The target is NHP2-like protein 1: MSEVEVNPKAYPLADAQLTKTLLDLVQQSCNYKQLRKGANEATKTLNRGIAEFIVMAADAEPLEIILHLPLLCEDKNVPYVFVRSKQALGRACGVSRPVIACSITIKEGSQLKPQIQSVQQAIERLLV

The starting antibody Fv, numbered sequentially along each chain: VH: QVQLQESGPGLVKPSETLSLTCTVSGFSISYEDLHWVRQAPGKGLEWLGVILVSGRTDYNTPFTSRLTISVDTSKNQFSLKLSSVTAADTAVYYCARDKDFTLDHWGQGTLVTVSS VL: EIVLTQSPDFQSVTPKEKVTITCRASQSVENQLHWYQQKPDQSPKLLIKHISTLESGIPSRFSGSGSGTDFTLTINSLEAEDAATYYCQQSGPNSMTFGQGTKLEIK

All structures and binding changes here are computational predictions, not measurements.

## Mutant 1: VH position 55

Replacing VH glycine 55 with aspartate in CDR-H2 leaves the ranking about level with the starting design, our initial baseline. Glycine only grazes target Lys20, whereas aspartate rests against it and forms a salt bridge. The cost of stripping water from both charges may cancel the gain, and the replacement is not kept.

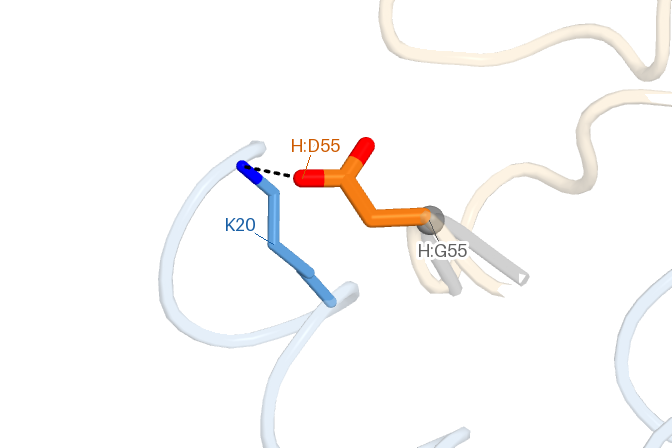
VH glycine 55 to aspartate near target Lys20, with the old side chain gray, the new one orange and target residues blue. In every panel, a dashed line is a polar contact in that particular model; the text follows the consensus of the predictions, so the two can differ.

## Mutant 2: VH position 53

VH valine 53 to serine, also in CDR-H2, scores far below the baseline. Valine makes a hydrophobic contact with Leu23 on a target helix, and the serine mutant cannot be placed reliably. A small polar side chain is probably a poor partner for that leucine, so valine stays.

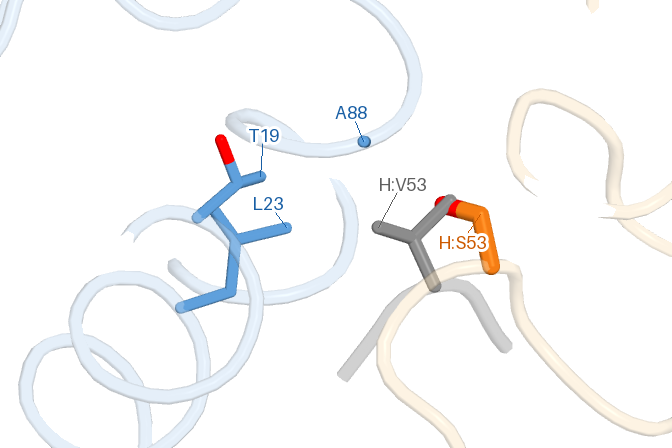
VH valine 53 to serine, with target Thr19, Leu23 and Ala88.

## Mutant 3: VH position 31

Changing VH tyrosine 31 to aspartate in CDR-H1 gives a mutant that underperforms in silico. Tyrosine lies against target Asp15, Ala16 and Arg84 and hydrogen-bonds to the Ala16 backbone. No dependable complex emerges with aspartate, plausibly because the broad ring is gone and a negative charge would sit near target Asp15. Tyrosine is retained.

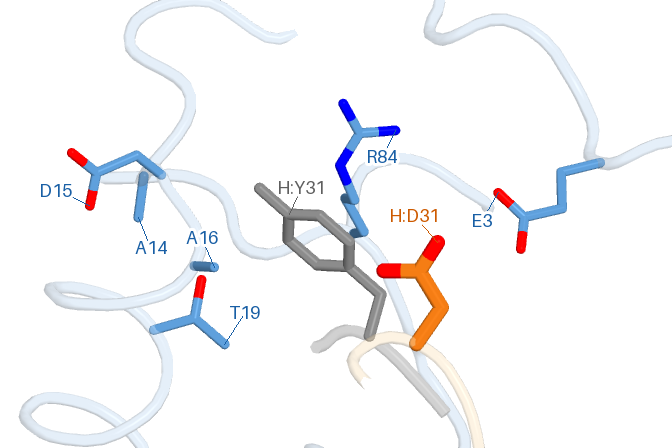
VH tyrosine 31 to aspartate, with target Asp15, Ala16 and Arg84.

## Mutant 4: VH position 26

The ranking hardly moves with VH glycine 26 to glutamine in CDR-H1. Glycine brushes target Ser2 and Glu3, and glutamine brushes only Ser2, while VH Asn76 picks up a contact with target Met1. Such contacts with a possibly mobile chain end seem to be worth little, and the baseline stands.

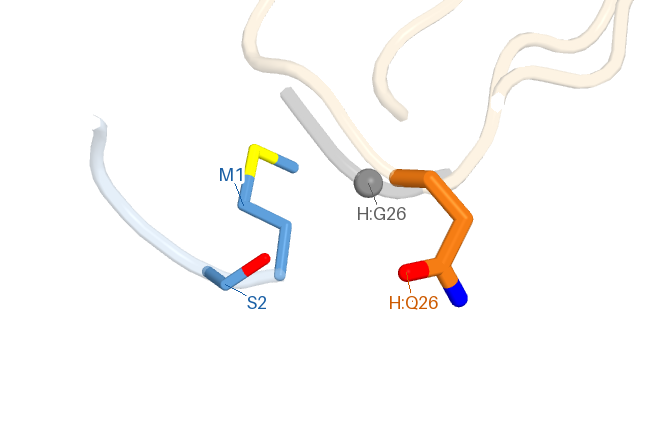
VH glycine 26 to glutamine, with target Met1 and Ser2.

## Mutant 5: VL position 93

In CDR-L3, VL proline 93 to glutamate ranks lower and is dropped. Proline nestles against the target loop of Gly94, Val95 and Ser96, and its backbone hydrogen-bonds to target Arg91. The mutant's binding geometry is uncertain, but a charged, flexible side chain probably substitutes poorly for that nonpolar contact.

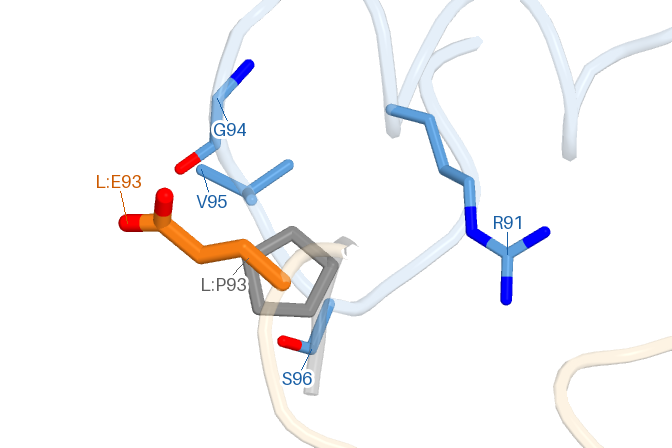
VL proline 93 to glutamate, with target Arg91, Gly94, Val95 and Ser96.

## Mutant 6: VH positions 31 and 56

Together, VH tyrosine 31 to glutamate and VH arginine 56 to asparagine score far below the baseline. The pair removes both the ring lying on target Asp15, Ala16 and Arg84 and the CDR-H2 arginine that leans on and hydrogen-bonds to target Gln27. No trustworthy arrangement is predicted, and the damage cannot be apportioned between the replacements. Neither is kept.

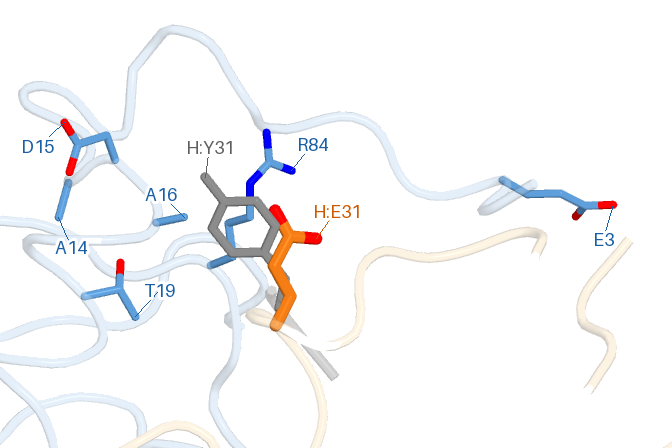
VH tyrosine 31 to glutamate, with target Asp15, Ala16 and Arg84.

## Mutant 7: VH position 26

VH glycine 26 to tyrosine roughly ties with the baseline. Glycine's faint contacts with target Ser2 and Glu3 disappear, and the ring finds no steady partner. An aromatic group apparently adds little without a surface to cover, so glycine remains.

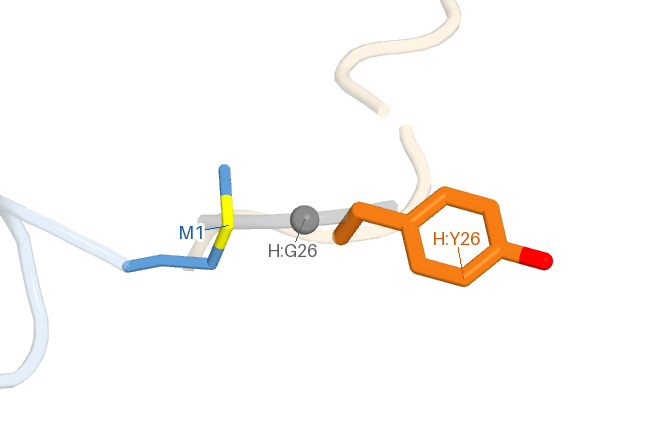
VH glycine 26 to tyrosine, with target Met1.

## Mutant 8: VL position 93

VL proline 93 to leucine outperforms the baseline in silico. Leucine preserves the backbone hydrogen bond to target Arg91 and the contacts with target Gly94 and Val95, but trades packing against Ser96 for packing against Arg91. Its longer nonpolar side chain may suit the aliphatic stretch of that arginine. This mutant becomes the baseline.

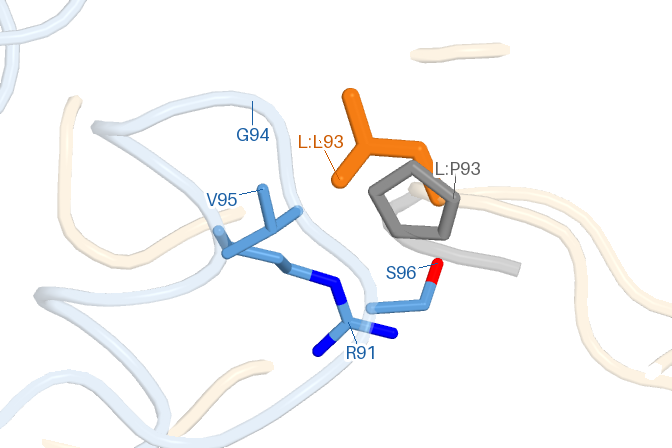
VL proline 93 to leucine, with target Arg91, Gly94, Val95 and Ser96.

## Mutant 9: VH position 31

With VH tyrosine 31 to phenylalanine, the design scores on a par with the new baseline. The hydrogen bond to the target Ala16 backbone is lost, but the ring still covers target Asp15, Ala16 and Arg84 and adds Thr19. This suggests that the ring matters more than the hydroxyl. The replacement is not adopted.

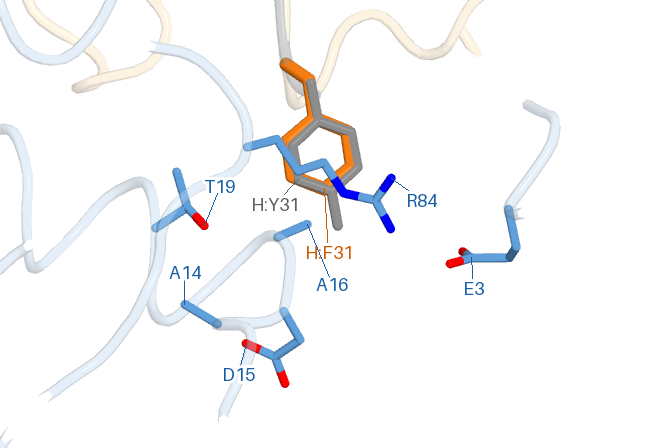
VH tyrosine 31 to phenylalanine, with target Asp15, Ala16, Thr19 and Arg84.

## Mutant 10: VH position 54

Taking VH serine 54 to leucine in CDR-H2 makes the design rank far lower. Serine fits against target Leu23 and Asp24, while leucine yields no credible docked structure. There may be too little room beside the helix, or the bulky nonpolar group may shield target Asp24 from water. Serine stays.

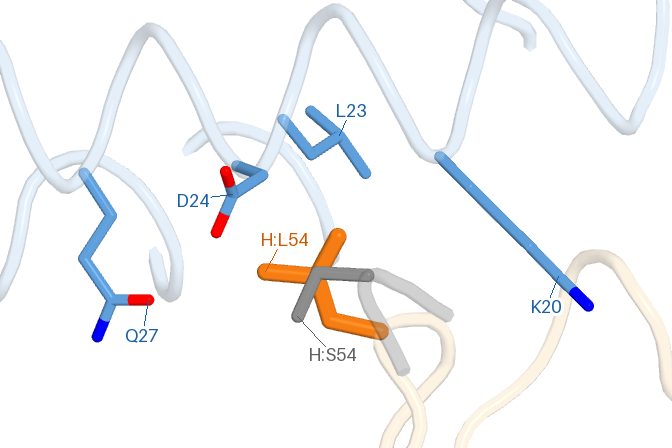
VH serine 54 to leucine, with target Lys20, Leu23, Asp24 and Gln27.

## Mutant 11: VH position 28

VH serine 28 to threonine in CDR-H1 makes no appreciable difference to the ranking. Both residues merely skim target Glu3, so the extra methyl group seems to have nothing to do. The baseline is unchanged.

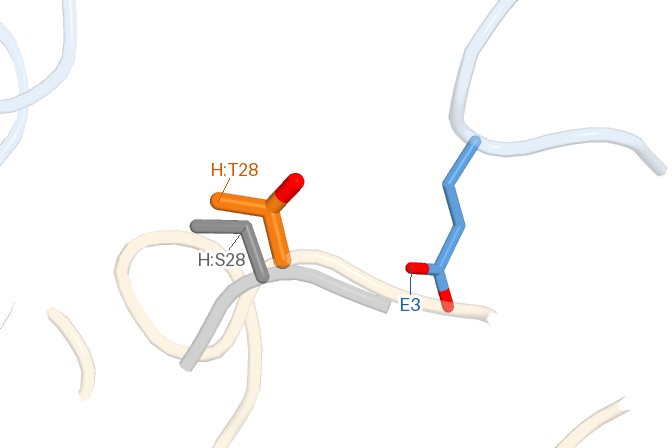
VH serine 28 to threonine, with target Glu3.

## Mutant 12: VH positions 31 and 32

Combining VH tyrosine 31 to tryptophan with VH glutamate 32 to tyrosine scores above the baseline, and both CDR-H1 replacements carry forward. Tryptophan covers target Asp15, Ala16, Thr19 and Arg84 without tyrosine's hydrogen bond. VH position 32 has no stable target contact before or after. Elsewhere, VH Val53 gains target Ala88 and VH Phe101 gains target Pro98, while VH Ser54 loses target Asp24.

The larger ring may bury more surface, or its new neighbour may reshape the loop. Neither replacement is tested alone, so the gain belongs to the pair.

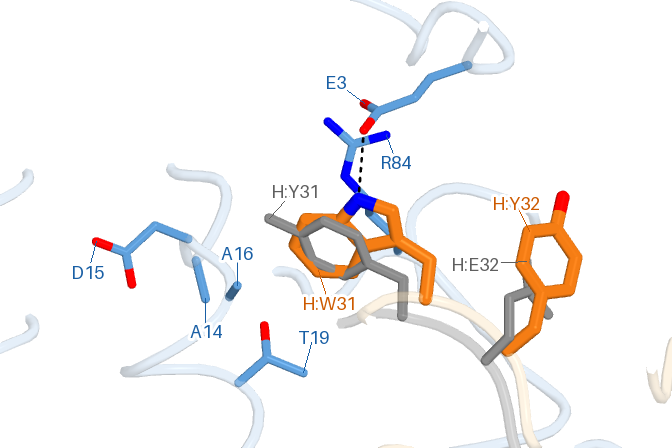
VH tyrosine 31 to tryptophan and glutamate 32 to tyrosine, with target Asp15, Ala16, Thr19 and Arg84.

## Mutant 13: VH position 101

In CDR-H3, VH phenylalanine 101 to tryptophan ranks higher and joins the baseline. Both rings sit against target Gln87, Arg91, Ser96, Arg97 and Pro98, but the larger indole probably fills this space between helix and loop more fully. VL Leu93 also gains a backbone hydrogen bond to target Ser96.

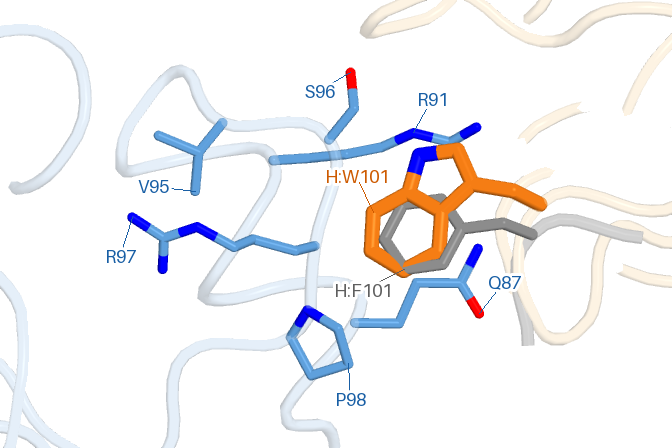
VH phenylalanine 101 to tryptophan, with target Gln87, Arg91, Ser96, Arg97 and Pro98.

## Mutant 14: VL position 92

The mutant carrying VL glycine 92 to aspartate in CDR-L3 outperforms the baseline in silico and takes its place. Either residue only grazes target Ser96, and VH Asp33 loses its packing against target Arg91, so the contacts do not explain the gain. A stiffer loop or longer-range attraction to the target's arginines is possible, but speculative.

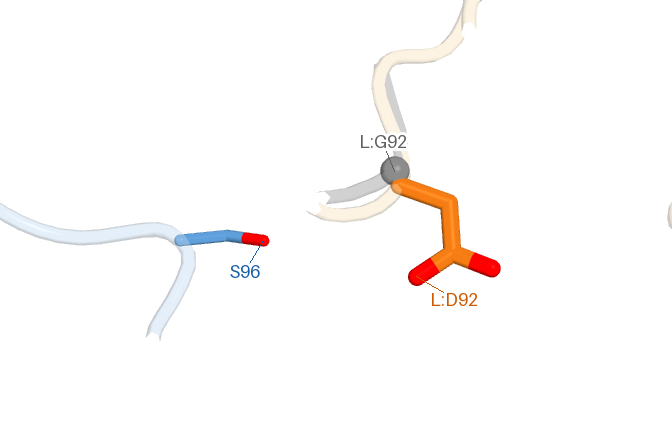
VL glycine 92 to aspartate, with target Ser96.

## Mutant 15: VH positions 26 and 101

Pairing VH glycine 26 to arginine with VH tryptophan 101 to proline underperforms by a wide margin in silico. Glycine has only a glancing contact with target Ser2, whereas tryptophan spans target Gln87, Arg91 and Ser96 through Pro98. The mutant has no reliable placement. Proline is the likelier culprit, since it removes the ring and constrains CDR-H3, but the arginine cannot be cleared. Both are discarded.

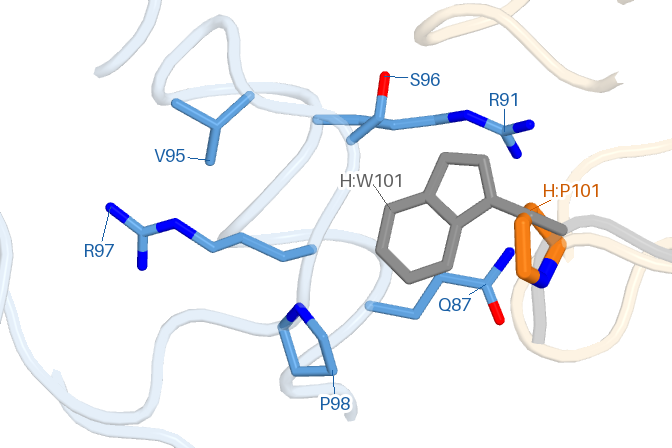
VH tryptophan 101 to proline, overlaid on the baseline's pose, with target Gln87, Arg91, Ser96, Arg97 and Pro98.

## Mutant 16: VL position 93

VL leucine 93 to serine scores below the baseline. Serine keeps the backbone hydrogen bonds to target Arg91 and Ser96 but loses the packing against target Arg91, Gly94 and Val95. That points to a contribution from the nonpolar side chain itself, and leucine is retained.

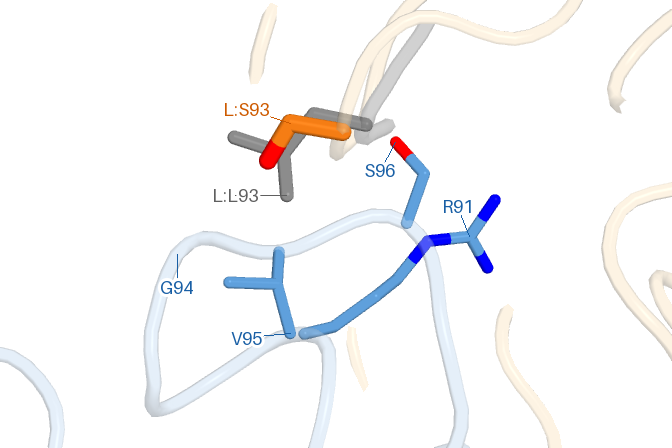
VL leucine 93 to serine, with target Arg91, Gly94, Val95 and Ser96.

## What the predictions favor

The best design is mutant 14, which ranks far higher than the start and carries VH Trp31, Tyr32 and Trp101 with VL Asp92 and Leu93: VH: QVQLQESGPGLVKPSETLSLTCTVSGFSISWYDLHWVRQAPGKGLEWLGVILVSGRTDYNTPFTSRLTISVDTSKNQFSLKLSSVTAADTAVYYCARDKDWTLDHWGQGTLVTVSS VL: EIVLTQSPDFQSVTPKEKVTITCRASQSVENQLHWYQQKPDQSPKLLIKHISTLESGIPSRFSGSGSGTDFTLTINSLEAEDAATYYCQQSDLNSMTFGQGTKLEIK

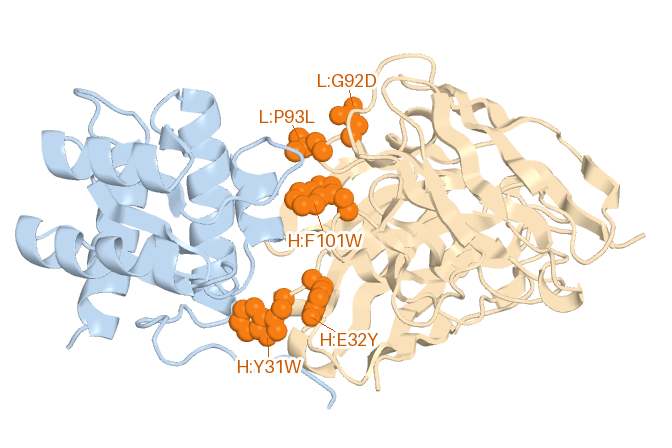
The final complex, with the target pale blue, the binder pale orange and side chains that differ from the start as orange spheres.

The predictions favor large aromatics at two sites: VH 31, over target Asp15, Ala16, Thr19 and Arg84, and VH 101, between the target's Gln87/Arg91 helix and its Ser96–Pro98 loop. At VL 93 they prefer a nonpolar side chain such as leucine. Beside target Leu23, they favor hydrophobic valine at VH 53 and small serine at VH 54. VL Asp92 also helps predicted binding, for unclear reasons.

Polar contacts surround this packing in the model. Target Arg91 forms salt bridges with VH Asp33 and Asp98 and a hydrogen bond with VL Asn94. Target Gln87 hydrogen-bonds to VH Asp98 and the VH Asp100 backbone, VL Gln32 bonds to the target Ser96 backbone, and VH Arg56 engages target Asp24 and Gln27. These binder residues look worth preserving, although none is replaced on its own.

The predictions argue against acidic residues at VH 31, serine at VH 53, bulk at VH 54, polar or charged side chains at VL 93, and probably proline at VH 101. Single replacements at VH 26, 28 and 55 leave predicted binding about the same, even when one adds a salt bridge.